# Molecular recognition of an actinomycete carrier domain-containing protein

The target is a carrier domain-containing protein from Actinomycetes, possibly a single domain of it.

Target sequence: MDITEVIREFVVTEYLPDTPADELEVDYDLFRNGVVNSLDLLRLISWLKDQFGIPVDELDIVPENFRTVAAIRDFVESALPAPAERTLS

Starting minibinder sequence: SERRELADFKRTLPDVKVELREKIRELSKSGGEEAEEIKEEIEELKTQIKILRKLIRATEEELAQ

All structures and effects on binding described here are computed, and none has been tested by experiment.

## Around the target's Ser38 and Leu42

The first mutant carries tyrosine in place of Asp8, on the binder's first helix, and is predicted to bind far more loosely than the starting design. Asp8 makes a backbone hydrogen bond with target Ser38. Tyrosine lies against target Ser38 and Leu39 and bonds to the latter's backbone, but binder Phe9 loses target Leu41 and Pro63. The ring seems to gain its contacts at a neighbor's expense.

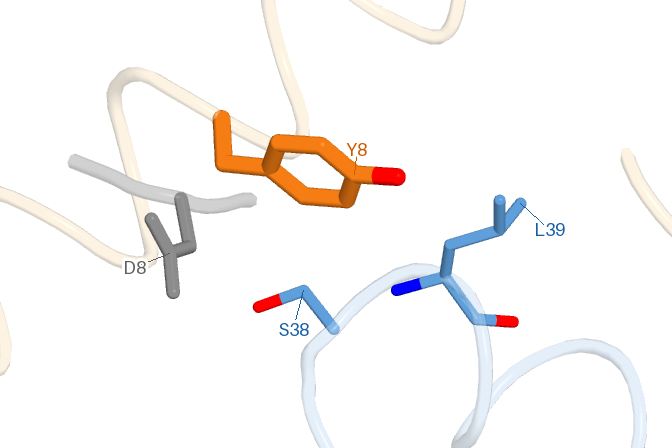
Tyrosine (orange) in place of Asp8 (gray), with target Ser38 and Leu39 (blue). Only one of the repeated predictions is pictured each time, with dashes for its possible hydrogen bonds; the text follows the consensus of the predictions, so the two can differ.

With asparagine in place of Gln48, on the second helix, predicted affinity improves. Both amides rest against target Leu42, so the contacts do not explain the advantage of the shorter one. This mutant becomes the parent sequence, the best design so far, on which replacements are made until another surpasses it.

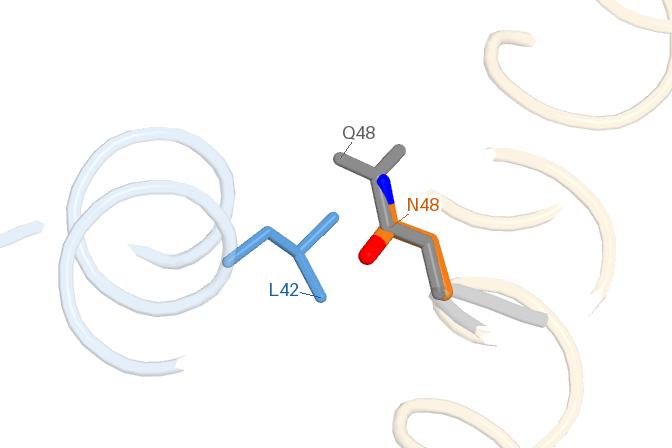
Asparagine in place of Gln48, beside target Leu42.

When aspartate stands in place of Thr12, on the first helix, the binder's hold is expected to loosen. Threonine fits against target Ser38 and Leu39, whereas aspartate hydrogen-bonds to Ser38 while still touching Leu39. In this setting, the bond may not repay the cost of drawing a charge partly out of water.

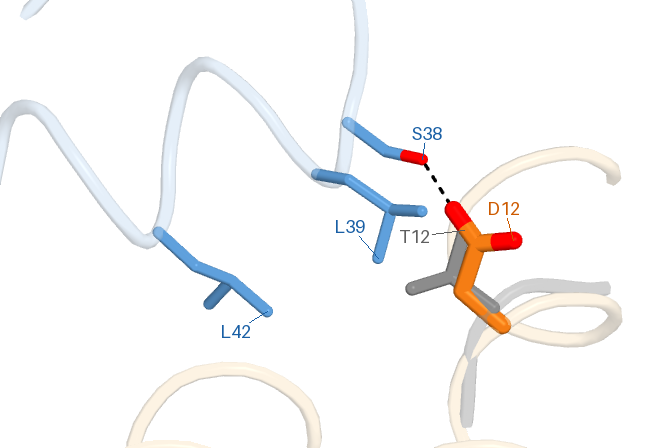
Aspartate in place of Thr12, with target Ser38, Leu39 and Leu42.

Glutamate in place of Asp8 gives a binder predicted to be looser than the parent sequence. In that parent, Asp8 hydrogen-bonds to both the backbone and side chain of target Ser38. Glutamate keeps a bond to the backbone and reaches target Asn37, but loses the rest of the network. Since the charge is unchanged, the extra length is the likely difficulty.

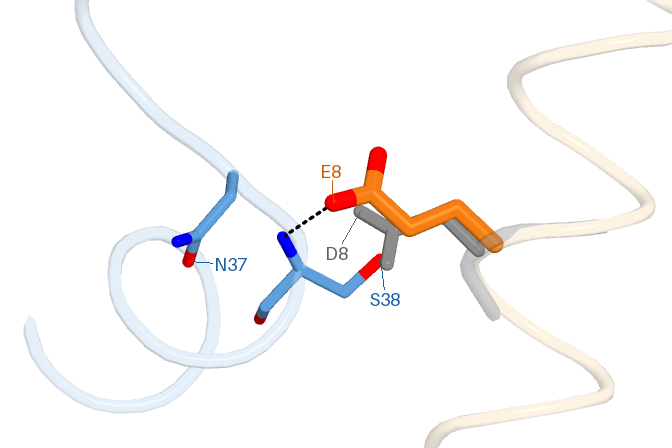
Glutamate in place of Asp8, with target Asn37 and Ser38.

## The hydrophobic patch and its polar rim

With glutamine in place of Glu44, on the second helix, computed affinity is about maintained. Either side chain hydrogen-bonds to target Ser46, which suggests that this contact needs no charge. Binder Thr47 parts from target Asp57 at no evident cost, and the parent sequence keeps Glu44.

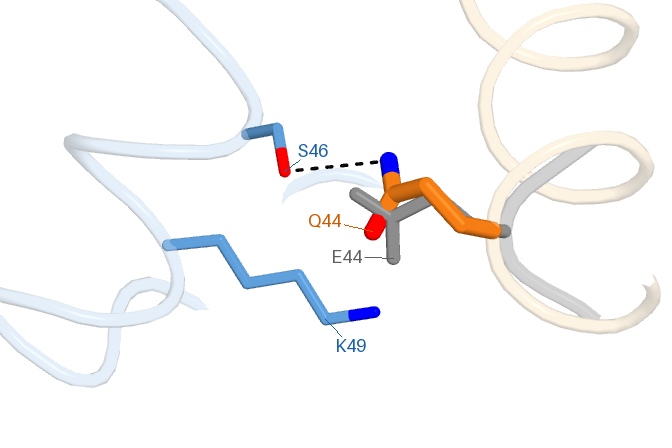
Glutamine in place of Glu44, with target Ser46 and Lys49.

If threonine stands in place of Phe9, the modeled hold loosens greatly. The phenyl ring extends from the first helix across target Ser38, Leu41 and Pro63, while threonine only grazes Ser38. The short side chain probably leaves uncovered a nonpolar surface that the ring shields from water.

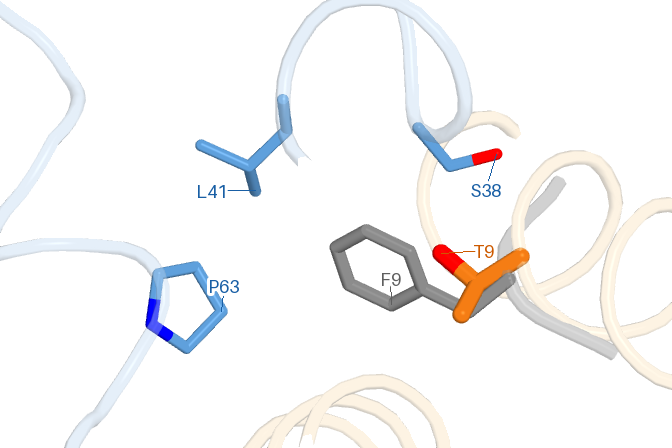
Threonine in place of Phe9, with target Ser38, Leu41 and Pro63.

The next mutant combines lysine in place of Glu22, aspartate in place of Glu43, serine in place of Asn48 and alanine in place of Ile51. It is predicted to bind about as tightly as the parent sequence and is not carried forward. Positions 22 and 43 make no lasting contact with the target, and Ser48 still meets target Leu42. Alanine gives up most of isoleucine's packing against target Leu42 and Ile45, while binder Thr47 gains a hydrogen bond to target Lys49 and binder Lys54 gains one to the backbone of target Val56. Gains and losses may cancel.

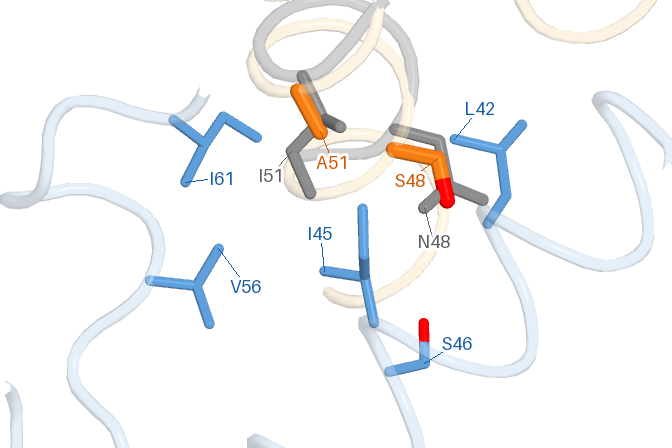
Alanine in place of Ile51 and serine in place of Asn48, with target Leu42, Ile45, Val56 and Ile61.

With tyrosine in place of Ile51, predicted affinity worsens. The ring keeps target Ile45, reaches Val56 and Ile61 and hydrogen-bonds to Asp57, but leaves Leu42. Binder Glu44 and Thr47 also lose their contacts with target Ser46 and Asp57, respectively. Bulk at this point of the second helix may keep its neighbors from settling onto the target.

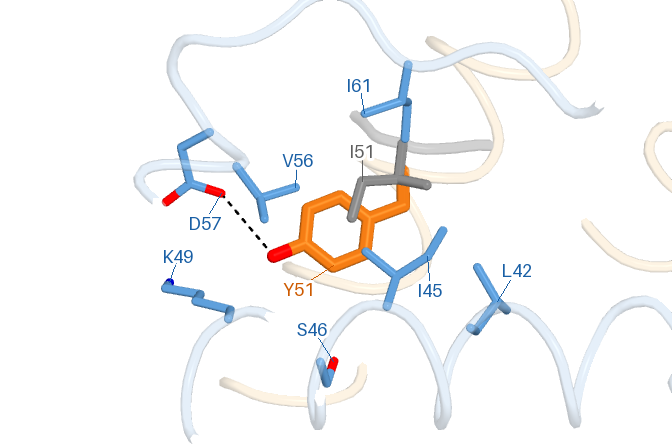
Tyrosine in place of Ile51, with target Leu42, Ile45, Val56, Asp57 and Ile61.

When isoleucine stands in place of Leu55, a turn farther along, the hold is predicted to loosen. Leucine touches target Ile61, Val62 and Pro63; its isomer misses Val62, and binder Thr47 loses target Asp57. The two side chains are similarly hydrophobic, so the position of the branch probably matters.

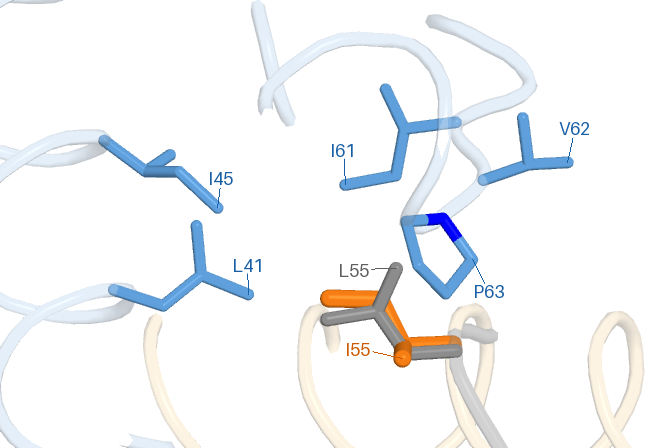
Isoleucine in place of Leu55, with target Ile61, Val62 and Pro63.

Tryptophan in place of Glu5, tyrosine in place of Glu44, arginine in place of Thr47 and methionine in place of Ile51 together give a looser predicted binder. Tryptophan keeps target Phe31 and adds Pro63, but forfeits a salt bridge to Arg67. Tyrosine touches target Ser46 without the former hydrogen bond, and arginine exchanges contact with target Asp57 for a place beside the like-charged Lys49. Methionine leaves target Leu42 for Val56 and Ile61. Poorer charge pairing is a plausible cause, though no replacement can be singled out.

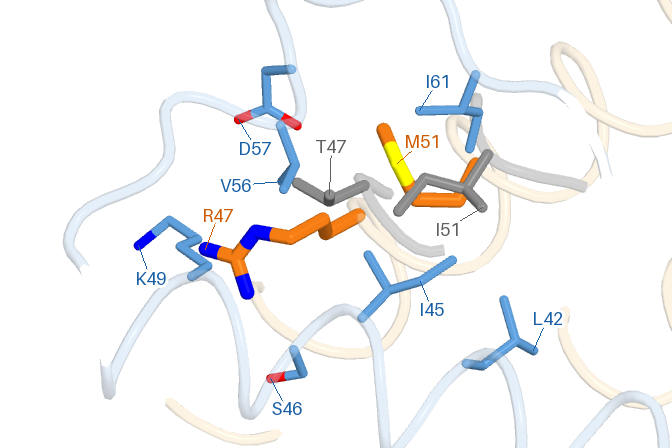
Methionine in place of Ile51 and arginine in place of Thr47, with target Ile45, Lys49, Val56, Asp57 and Ile61.

With glycine in place of Leu52, computed affinity falls sharply. Leucine lies against target Leu42, which glycine scarcely reaches. Binder Phe9 now touches Leu42 and loses target Pro63, so the disturbance spreads to the first helix. Lost packing probably contributes, and glycine's flexibility may also weaken the second helix.

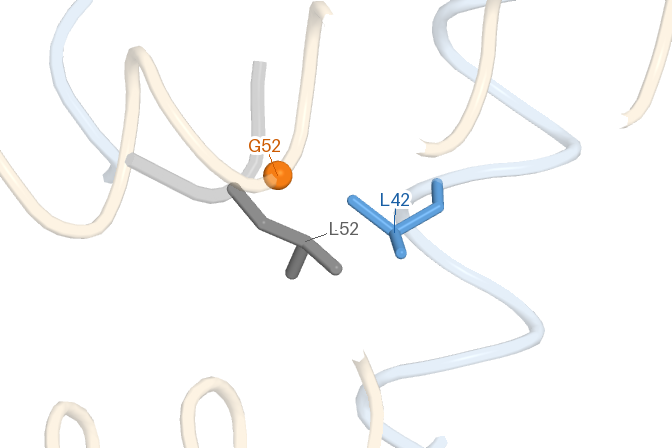
Glycine in place of Leu52, beside target Leu42.

## The target's Leu59 to Val62 loop and neighboring helices

If aspartate stands in place of Ala58, toward the end of the second helix, the hold is expected to loosen greatly. Alanine's methyl group rests on target Val62. Aspartate instead bonds to the backbone of target Ile61 and sits against the negatively charged Asp60. The binder shifts, and its Leu55 loses target Pro63. Repulsion between the carboxylates may outweigh the new bond.

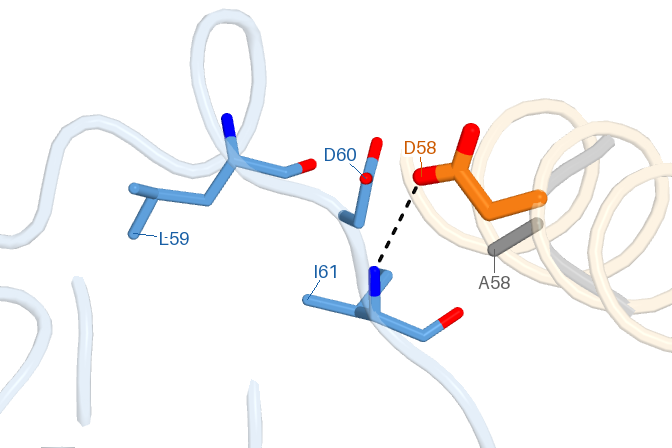
Aspartate in place of Ala58, with target Leu59, Asp60 and Ile61 and the old binder overlaid on the new pose.

A mutant with serine in place of Asp8, leucine in place of Glu44, tryptophan in place of Asn48 and alanine in place of Leu55 is predicted to bind far more loosely. It cannot be placed reliably on the target, so its contacts are unknown. The original residues supply hydrogen bonds to target Ser38 and Ser46 and packing against Leu42 and Ile61 through Pro63; disturbing them together may leave too little anchorage.

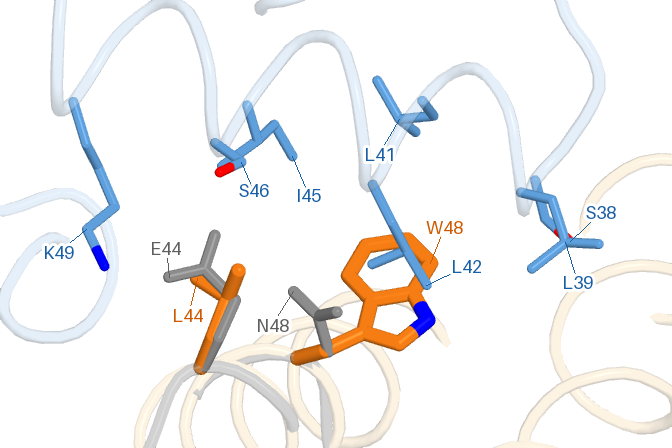
Tryptophan in place of Asn48 and leucine in place of Glu44, overlaid on the parent's pose near target Leu42, Ser46 and Lys49.

With methionine in place of Glu5, serine in place of Asn48, methionine in place of Lys54 and isoleucine in place of Ala58, predicted affinity drops steeply. Again, no dependable bound arrangement emerges. Methionine can reproduce neither the salt bridge from Glu5 to target Arg67 nor the hydrogen bonds from Lys54 to the backbone of target Asp57 and Leu59. Isoleucine might also crowd target Val62, but these effects cannot be separated.

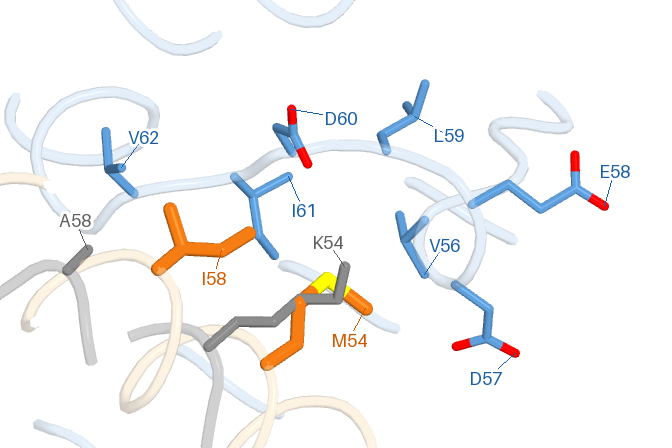
Methionine in place of Lys54 and isoleucine in place of Ala58, with target Val56 through Val62.

Given tyrosine in place of Phe9, aspartate in place of Thr12, glutamine in place of Val16 and serine in place of Ile51, the hold is predicted to tighten, and this mutant becomes the parent sequence. Tyrosine keeps target Ser38 and Leu41 but not Pro63, aspartate bonds to Ser38, and glutamine settles against Leu42, which valine hardly reaches.

Serine surrenders most of isoleucine's packing, and binder Glu44 loses its bond to target Ser46. However, binder Thr47 gains hydrogen bonds to target Lys49 and Asp57, and binder Lys54 to the backbone of target Val56. Similar bonds accompany Ala51, suggesting that a small residue makes room for them. The gain belongs to the combination, particularly as Asp12 alone is unfavorable.

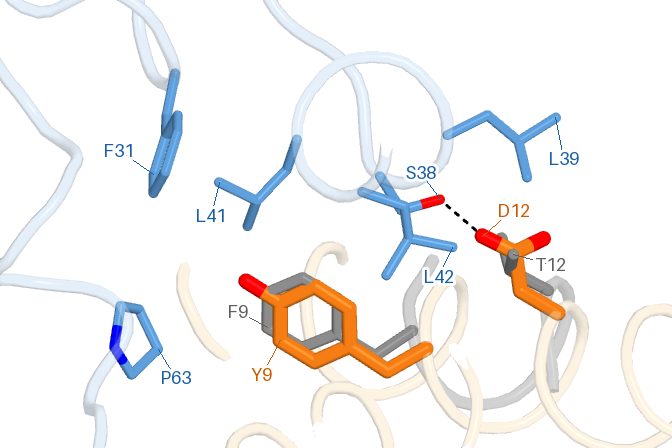
Tyrosine in place of Phe9 and aspartate in place of Thr12, with target Ser38, Leu39, Leu41 and Pro63.

Glutamate in place of Asp8, arginine in place of both Gln16 and Lys54, and alanine in place of Leu55 yield a binder predicted to be far looser than the new parent sequence. Its position on the target is too uncertain to assign contacts. In the parent, Asp8 only brushes target Ser38 and Gln16 meets target Leu42, while Lys54 bonds to the target backbone and Leu55 covers target Leu41, Ile61, Val62 and Pro63. Losing that leucine is a plausible contributor, though its effect is not isolated.

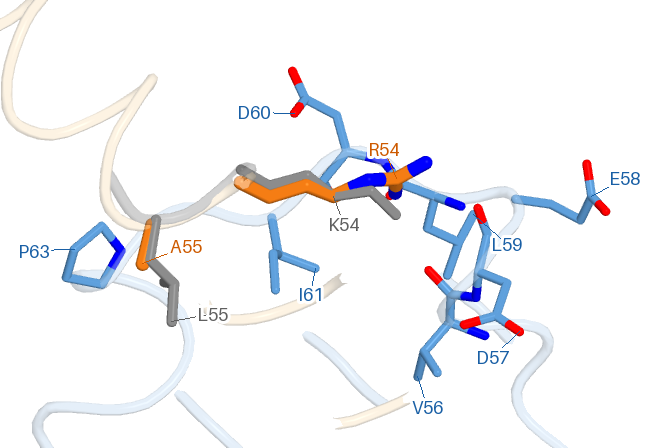
Arginine in place of Lys54 and alanine in place of Leu55, overlaid on the parent's pose near target Val56 through Ile61 and Pro63.

## The interface as a whole

The best design carries Tyr9, Asp12, Gln16, Asn48 and Ser51. Its interface is modeled with confidence, and it is predicted to bind far better than the starting design.

Final sequence: SERRELADYKRDLPDQKVELREKIRELSKSGGEEAEEIKEEIEELKTNIKSLRKLIRATEEELAQ

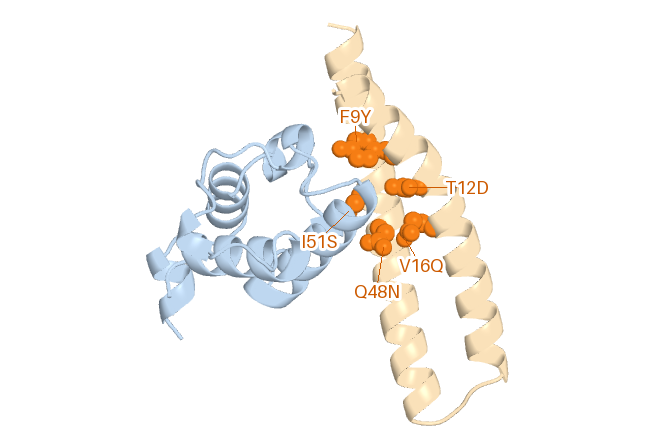
The final complex, with the target pale blue, the binder pale orange and side chains that differ from the start as orange spheres.

The predictions favor nonpolar anchors on both helices: an aromatic ring at position 9 against target Leu41, leucine at 52 against target Leu42, and leucine at 55 across target Ile61 to Pro63. Around them, the best design uses Lys54 to bond to the target backbone, Thr47 and Lys50 to engage target Asp57, and a small Ala58 against target Val62. Asparagine is preferred to glutamine at 48, whereas Tyr9, Asp12, Gln16 and Ser51 are supported only as a set. The charge at 44 appears dispensable.

The predictions disfavor longer side chains at 8, a bulky ring at 51, much smaller residues at 9 or 52, isoleucine at 55 and a negative charge at 58 beside target Asp60. Added contacts seem to help little here when they displace those their neighbors already make.